Side-chain swaps in an antibody Fv against Plasmodium 4a-hydroxytetrahydrobiopterin dehydratase

The target was 4a-hydroxytetrahydrobiopterin dehydratase from Plasmodium: MIIFDKNKINTLIPLWNYKIKENCYNYIERKIIFPSFSQAWKFMNEISEHNEKINHHCKYINDYNKVKIKIYTHTLKDITEKDIKLANIIDDTLKNYDHEIKKEKTINK

The starting Fv, numbered sequentially along each chain: VH: QVQLVQSGAEVKKPGASVKVSCKASGYTFTDYSANWVRQAPGQGLEWMGEIRILTDLIYYDEKFQGRVTMTRDTSISTAYMELSRLRSDDTAVYYCARGDHQGGEGSEYWGQGTTVTVSS VL: DIQMTQSPSFLSASVGDRVTITCRASQSVGSYLAWYQQKPEKAPKRLIYKASKLASGVPSRFSGSGSGTEFTLTISSLQPEDFATYYCQQDVSTPYTFGQGTKLEIK

Co-folded model of the target and the binder:
């Protein structure tokens, strides 16, 4: 399995934020705001089917119409191609939903 | 320099299958997708599907679902498209084209095209 | 599926003319629209991506505009080499559908 660093993450899945939980694990995170709770829930239900199909899961944090998704590979405590694939599926699915993107400002250099 | 080189022209009978190859060079193959687009004589462009090379994530146009298989071999930087149960209206030029890993910038680089003729 | 409709399907024009081709999407594609030029027996060549960004090596007489459902490709002063068929393509949602094409011929 290949481990992906911040630069590769920014190239492959630029809508995701690379995060470090110091001395614990590295992960990717995306924050999404939907027009309604109903849409946020519908989205999470749709992604849950993909979680089961590819046997790779994520942490969902839902507050009304807001969804935060955190992904990493637990056995390696880091980001692998399994995490990239799930991020792709999430991003592709989001193209069918009205939403606001909450990508944090990129701190270059 | 980026290049996509496709396999040669094919003549097939109805009911047969065809497998077209697309060899990539000049870029990191796993950073991108391969798109397959066909064009029947005198007709427009028709998108068939996409394979994302790194993740093996594949999307097909529904009209080809069940007849098309897209694969890749990362050891030789080659994408493949196989179309089965060929019909005369599958006669077309088949193109491979490089896409961004998640789309959004179209396709800057195209193969030269592979002519597939299906006739009895 | 998102349907892409180009107009006109056929256009006759003279060298030096300003030409505008339109592309309409059946639902919003945001800015995820590309324009291609195709000459006979050649692969398409990308002209514009993300609705308005000029591709590398493409002359500045080509420009793209629009967002959502309505897009235009403009050639400000037509040259002899611009006679070709032009296609739009959305790549927001699979299948990444093309418009039916606009054939641009010399008058």
């Amino acid at each position: 399995m290949i481990i992906f660093d911040k630069n590769k993450i920014n190239t492959l899945i630029p809508l995701w934020n690379y995060k470090i939980k110091e001395n614990c694990y590295n992960y990717i995170e995306r924050k999404i705001i939907f027009p309604s709770f109903s849409q946020a829930w519908k989205f999470m239900n749709e992604i849950s089917e993909h979680n089961e199909k590819i046997n790779h899961h994520c942490k969902y944090i839902n507050d009304y119409n807001k969804v935060k998704i955190k992904i990493y590979t637990h056995t390696l405590k880091d980001i692998t191609e399994k995490d990239i694939k799930l991020a792709n599926i999430i991003d592709d699915t989001l193209k069918n939903y009205d939403h606001e993107i909450k990508k944090e400002k990129t701190i270059n250099k | 320099q980026v290049q996509l080189v496709q396999s040669g022209a094919e003549v097939k009978k109805p009911g047969a299958s065809v497998k077209v190859s697309c060899k990539a060079s000049g870029y990191t193959f796993t950073d991108y997708s391969a798109n397959w687009v066909r064009q029947a004589p005198g007709q427009g462009l028709e998108w068939m599907g996409e394979i994302r090379i790194l993740t093996d994530l594949i999307y097909y146009d529904e009209k080809f679902q069940g007849r098309v298989t897209m694969t890749r071999d990362t050891s030789i930087s080659t994408a493949y498209m196989e179309l089965s149960r060929l019909r005369s209206d599958d006669t077309a030029v088949y193109y491979c084209a490089r896409g961004d890993h998640q789309g959004g910038e179209g396709s800057e680089y195209w193969g030269q095209g592979t002519t597939v003729t299906v006739s009895s | 599926d998102i349907q892409m409709t180009q107009s006109p399907s056929f256009l006759s024009a003279s060298v030096g003319d300003r030409v505008t081709i339109t592309c309409r999407a059946s639902q919003s594609v945001g800015s995820y629209l590309a324009w291609y030029q195709q000459k006979p027996e050649k692969a398409p060549k990308r002209l514009i991506y993300k609705a308005s960004k000029l591709a590398s090596g493409v002359p500045s007489r080509f420009s793209g505009s629009g967002s959502g459902t309505e897009f235009t490709l403009t050639i400000s002063s037509l040259q002899p080499e611009d006679f070709a068929t032009y296609y739009c393509q959305q790549d927001v949602s699979t299948p990444y559908t093309f418009g039916q094409g606009t054939k641009l011929e010399i008058k």

All structures and changes in binding described here were predicted by computation, and none was measured.

1. The first mutant carried VL Gly30Arg in CDR-L1, where the glycine had no lasting contact with the target. It scored far above the starting design, and the swap was kept. The arginine formed a salt bridge with target Asp98, hydrogen-bonded to the backbone of target Lys95 and Tyr97, and lay against target Asn96, Tyr97 and Asp98. Contacts also shifted elsewhere, but the gain probably came from a long, positive side chain reaching a patch that glycine could not.

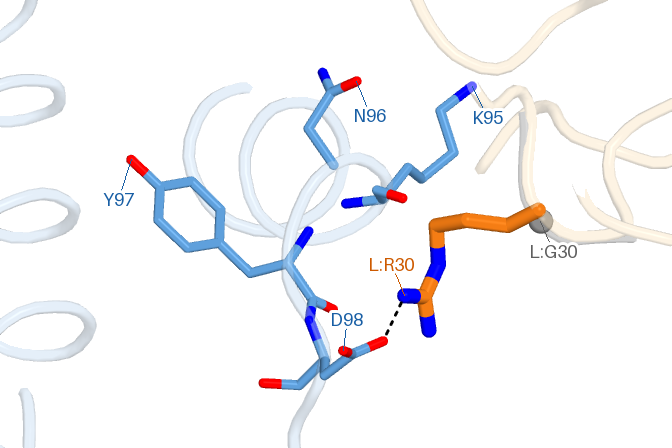
VL Gly30Arg with the old binder overlaid on the new pose, showing the old residue in gray, the new in orange, and target Lys95, Asn96, Tyr97 and Asp98 in blue. The close-ups each come from a single predicted structure, whose polar contacts are dashed; some don't hold up in repeat predictions, and the text doesn't count them.

2. VL Ser93Ala removed the hydroxyl from a CDR-L3 serine that only grazed target Asn96. This mutant scored below the best design so far, so serine stayed. Alanine grazed the same residue, while VH His101 moved its hydrogen bond from the backbone of target Leu12 to target Asn88. These contacts did not clearly explain the loss.

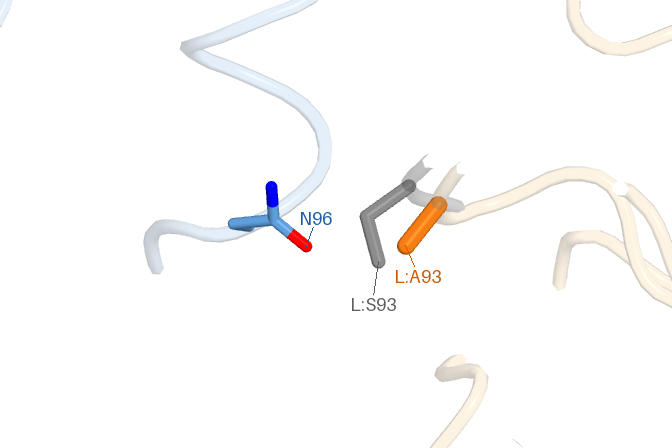
VL Ser93Ala beside target Asn96.

3. In CDR-H2, VH Thr55Val replaced a threonine that rested against Ile84 and Lys85 on a target helix. The result scored above the best design so far and took its place. Valine held those contacts and added target Glu81. It has nearly the shape of threonine, with a methyl in place of the hydroxyl, so it probably suited the nonpolar parts of these side chains without needing more room.

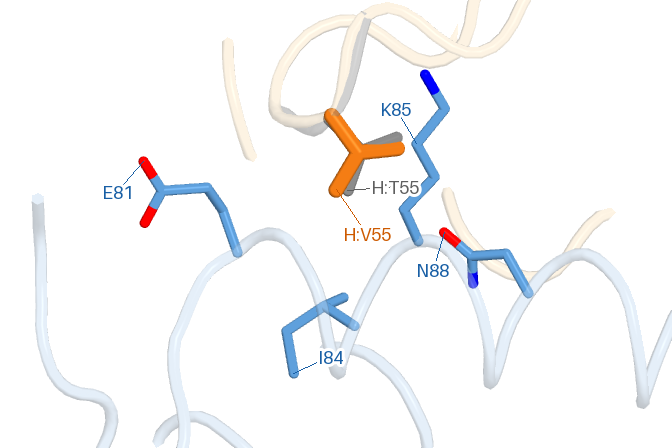
VH Thr55Val with target Glu81, Ile84, Lys85 and Asn88.

4. VH Leu57Ile altered a CDR-H2 leucine that lay against target Lys85 and Ile89. It scored below the best design so far and was dropped. Isoleucine still touched target Lys85 but traded Ile89 for Asn88, and VH Val55 lost touch with target Glu81. Branching closer to the backbone may have cost a useful hydrophobic contact, even though the side chain's size was unchanged.

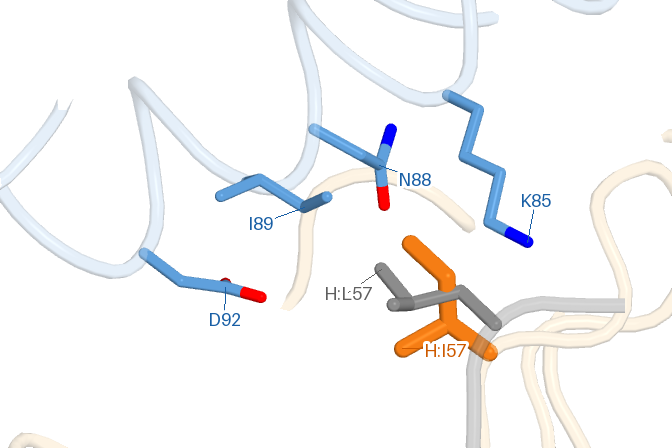
VH Leu57Ile with target Lys85, Asn88, Ile89 and Asp92.

5. VH His101Gly removed a CDR-H3 side chain that leaned on target Leu12 and hydrogen-bonded to target Asn88. With glycine there, the mutant scored below the best design so far, and histidine was retained. Only a faint contact with target Asn88 remained at this position. Losing the ring probably left a gap, and glycine may also have made the loop more flexible.

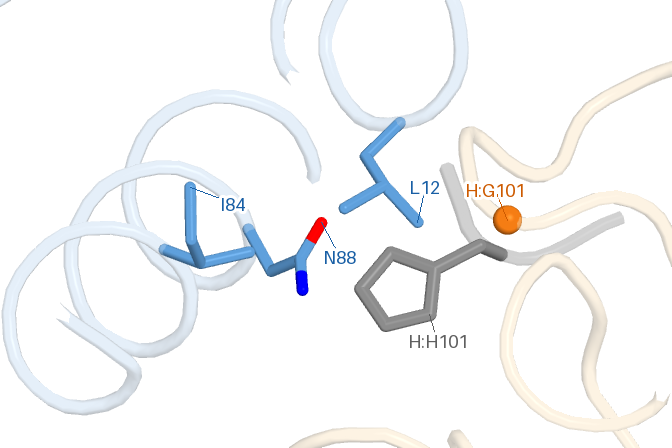
VH His101Gly with target Leu12, Ile84 and Asn88.

6. VH Val55Ile added a carbon to the valine that touched target Glu81, Ile84 and Lys85. This version scored below the best design so far and was set aside. Isoleucine preserved those contacts and also reached target Asn88. The extra bulk may have crowded the helix, since touching more residues need not mean fitting them better.

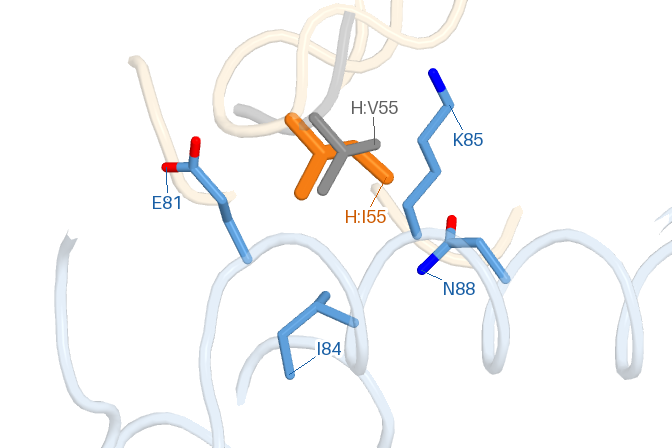
VH Val55Ile with target Glu81, Ile84, Lys85 and Asn88.

7. In CDR-L3, VL Val92Leu lengthened a side chain that sat against target Lys95. The mutant scored about level with the best design so far, which stayed unchanged. Leucine hydrogen-bonded to that lysine through its backbone instead. Among the contacts lost were the backbone bond from VL Asp91 to the same lysine and the salt bridge from VL Arg30 to target Asp98. The larger residue seemed to rearrange this area without net benefit.

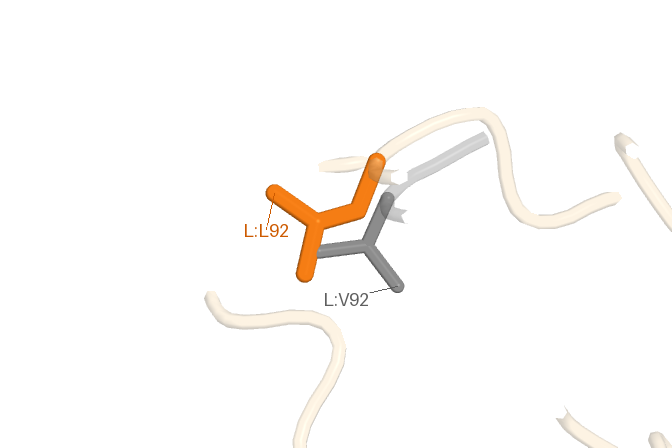
VL Val92Leu with the old binder overlaid on the new pose and no target residue near enough to be drawn.

8. VH Val55Phe put an aromatic ring where valine met target Glu81, Ile84 and Lys85. It scored below the best design so far, so valine remained. The ring contacted target Ile84, Lys85 and Asn88, while VH Tyr59 stopped resting on target Asp92 and VH Gln102 lost target Pro14. As with isoleucine, size was the likely problem, here apparently disturbing other parts of the interface too.

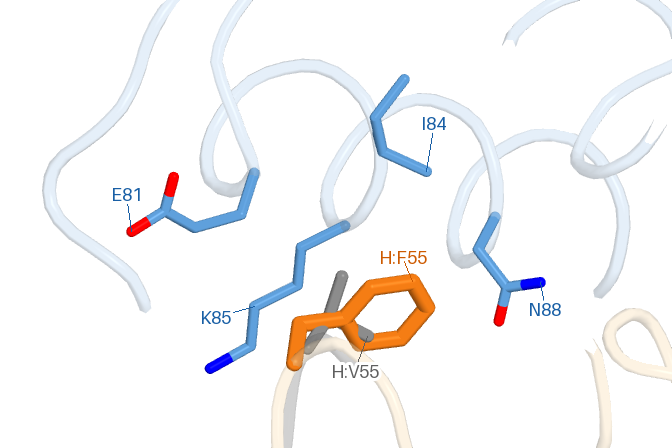
VH Val55Phe with target Glu81, Ile84, Lys85 and Asn88.

9. VH Val55Glu brought a negative charge to the same site, where valine touched target Glu81, Ile84 and Lys85. This mutant scored far below the best design so far and was discarded. Glutamate lay along target Ile84 and Lys85 and hydrogen-bonded to target Asn88, but formed no salt bridge with the lysine. Partly burying an unpaired charge, perhaps with repulsion from target Glu81, could explain the size of the drop.

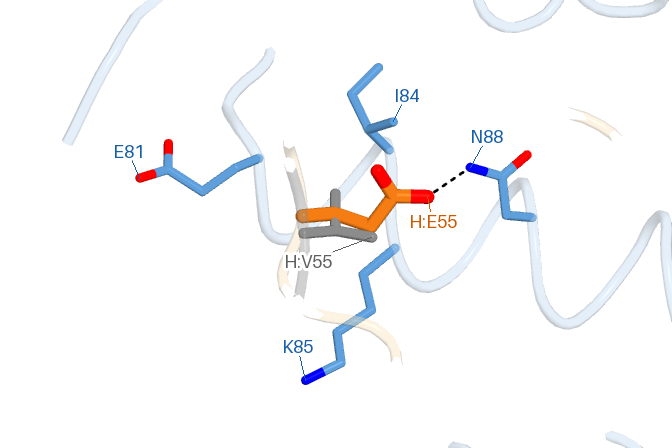
VH Val55Glu with target Glu81, Ile84, Lys85 and Asn88.

10. VL Val92Ala trimmed the CDR-L3 valine that contacted target Lys95. It scored much the same as the best design so far and was not adopted. Alanine only brushed target Asp92, Lys95 and Asn96. Since neither a larger nor a smaller side chain made much difference, the valine's contact probably contributed little.

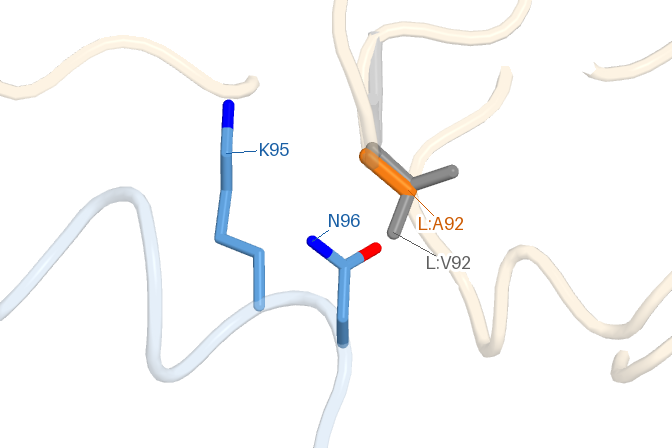
VL Val92Ala with target Lys95 and Asn96.

11. In CDR-H1, VH Thr28Val changed a threonine that had only a glancing contact with target Lys8. The mutant scored on a par with the best design so far, and threonine stayed. Valine was just as loosely engaged. The same substitution had helped at VH position 55, but here there was probably too little target surface within reach for the methyl to matter.

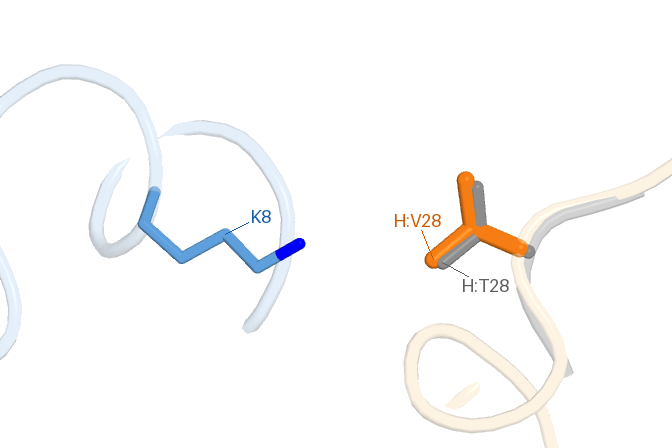
VH Thr28Val beside target Lys8.

12. VH His101Phe exchanged the CDR-H3 histidine, which touched target Leu12 and hydrogen-bonded to target Asn88, for a nonpolar ring. Scoring above the best design so far, it was carried forward. Phenylalanine nestled among target Leu12, Ile13, Ile84 and Asn88, and VH Arg52 gained a hydrogen bond to that asparagine. Together with the glycine mutant, this suggested that filling a largely hydrophobic site mattered more than the histidine's hydrogen bond.

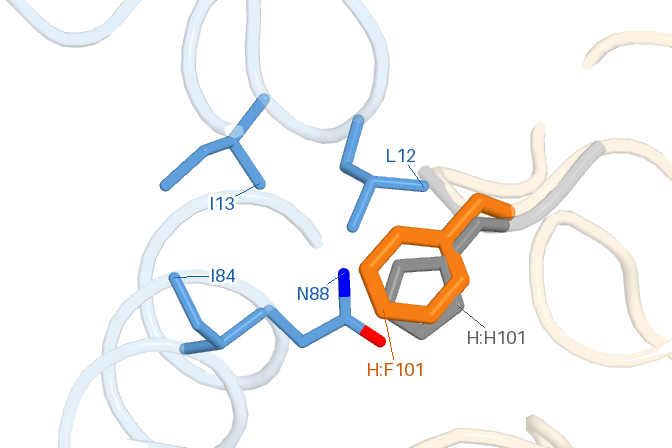
VH His101Phe with target Leu12, Ile13, Ile84 and Asn88.

13. Further along CDR-H3, VH Gly104Gln added a side chain where glycine only skimmed target Lys95. This mutant scored above the best design so far and replaced it. Glutamine itself hardly met the lysine, but the backbones of VH Gln102 and Gly103 now hydrogen-bonded to it. The benefit may have come indirectly through the loop's shape, despite the positive VH Arg52 now lying near that same lysine.

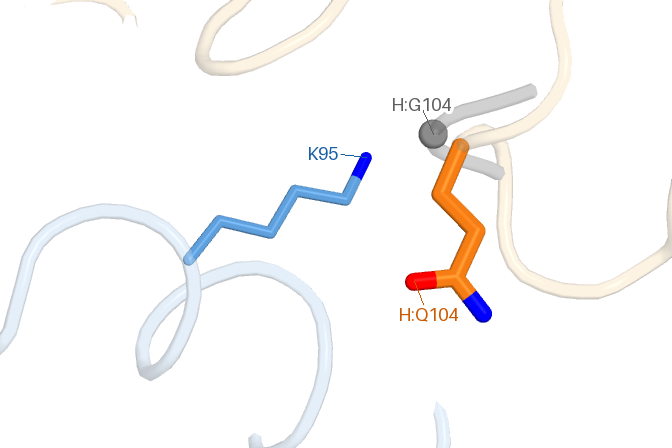
VH Gly104Gln beside target Lys95.

14. VL Arg30Lys replaced the arginine that hydrogen-bonded to the backbone of target Lys95 and lay against target Asp98 in a salt bridge. The result scored about even with the best design so far, so arginine was kept. Lysine bonded to the backbone of target Lys95 and Tyr97 without engaging Asp98. Reaching the target's backbone with a long, positive hydrogen-bond donor therefore seemed more important than the salt bridge.

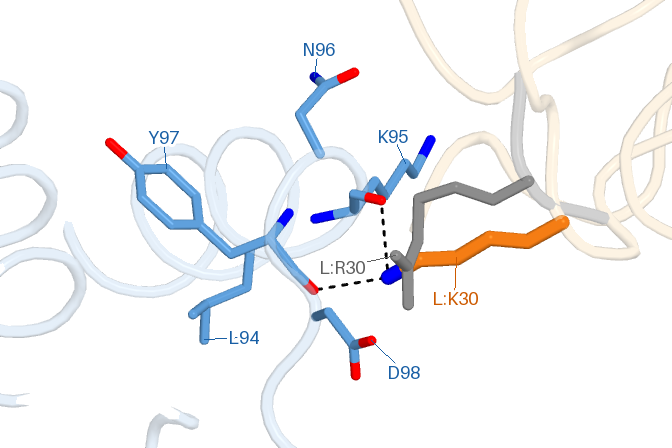
VL Arg30Lys with target Leu94, Lys95, Asn96, Tyr97 and Asp98.

15. VH Val55Gln placed a longer, polar but uncharged side chain where valine now touched target Ile84 and Lys85. It scored below the best design so far and was dropped. Glutamine kept target Lys85 and hydrogen-bonded to target Asn88, but lost target Ile84, while VH Phe101 lost its contacts with the asparagine. Every larger replacement for this valine had reached target Asn88 and fared worse, which suggested a site best suited to a compact, nonpolar residue.

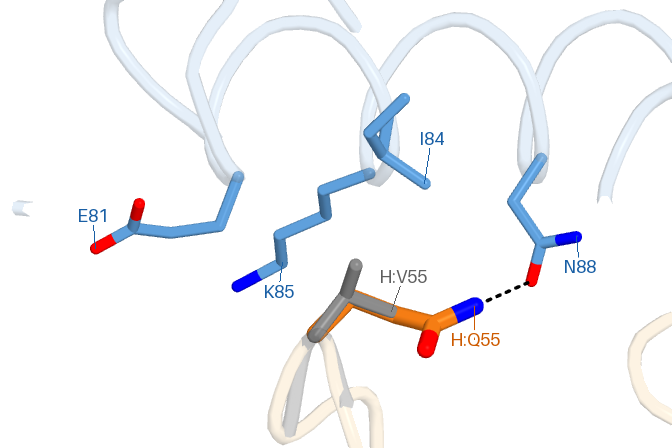
VH Val55Gln with target Glu81, Ile84, Lys85 and Asn88.

16. VH Thr28Ser took a methyl from the CDR-H1 threonine that grazed target Lys8. The mutant scored roughly level with the best design so far and was not taken up. Serine made no persistent contact with the target. As with valine here, the position was probably too peripheral for a small change to register.

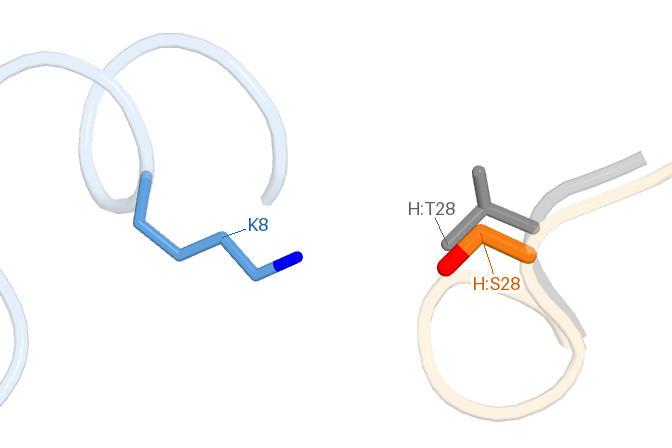
VH Thr28Ser beside target Lys8.

17. VH Asp56Asn neutralized a CDR-H2 aspartate that was only marginally in contact with target Lys85. It scored about the same as the best design so far, and aspartate stayed. Asparagine was equally marginal, though VH Gln102 picked up a contact with target Ile13. The aspartate had formed no salt bridge with the lysine, which may be why its charge was dispensable.

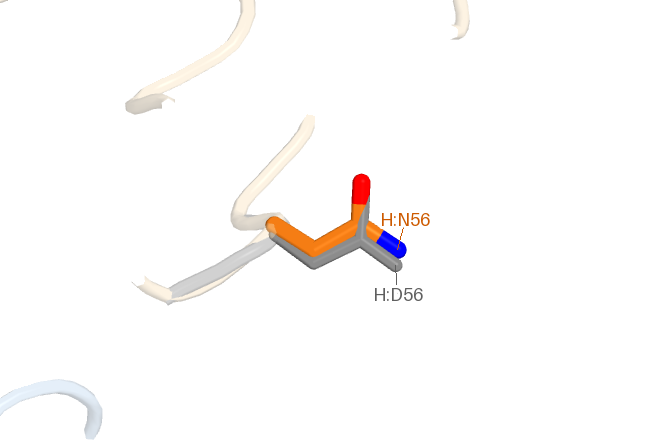
VH Asp56Asn, with no target residue near enough to be drawn.

The best design overall was mutant 13, which combined VL Gly30Arg + VH Thr55Val + VH His101Phe + VH Gly104Gln. It scored far above the starting design, and its interface was predicted with confidence.

Its sequence was: VH: QVQLVQSGAEVKKPGASVKVSCKASGYTFTDYSANWVRQAPGQGLEWMGEIRILVDLIYYDEKFQGRVTMTRDTSISTAYMELSRLRSDDTAVYYCARGDFQGQEGSEYWGQGTTVTVSS VL: DIQMTQSPSFLSASVGDRVTITCRASQSVRSYLAWYQQKPEKAPKRLIYKASKLASGVPSRFSGSGSGTEFTLTISSLQPEDFATYYCQQDVSTPYTFGQGTKLEIK

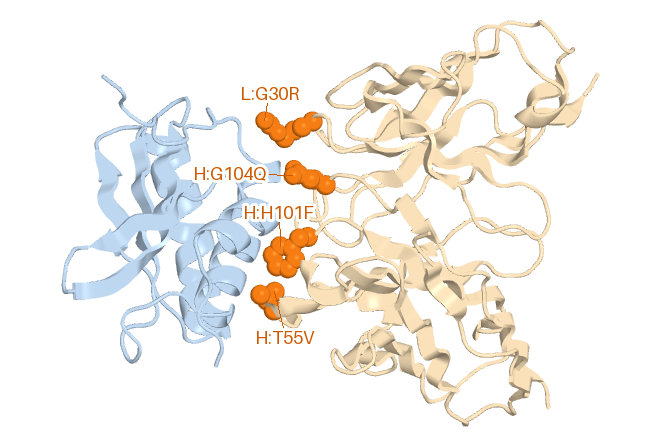
The whole final complex, with the target in pale blue, the binder in pale orange, and the side chains that differ from the start as orange spheres.

Against this target, the predictions favored a long, positive side chain at VL position 30, able to reach the backbone around target Lys95. Arginine there gave the largest gain in predicted binding, and lysine served about as well. Around target Leu12, Ile84 and Ile89, they favored nonpolar residues of particular shapes: phenylalanine at VH 101, compact valine at VH 55, and leucine over isoleucine at VH 57. Glutamine was preferred to glycine at VH 104, possibly because it helped the CDR-H3 backbone engage target Lys95.

Polar contacts completed the modelled interface. VH Asp31 paired with target Lys8, VH Arg52 and Tyr59 with target Asp92, VH Gln102 with target Asp91, and VL Asp91 and Tyr96 with target Lys95. These binder residues were never swapped, so their individual worth remained untested. The swaps tried at VH 28, VH 56 and VL 92 made little difference.

The predictions argued against removing the ring at VH 101, changing VL Ser93 to alanine, and putting anything bulkier or more polar than valine at VH 55, above all a negative charge.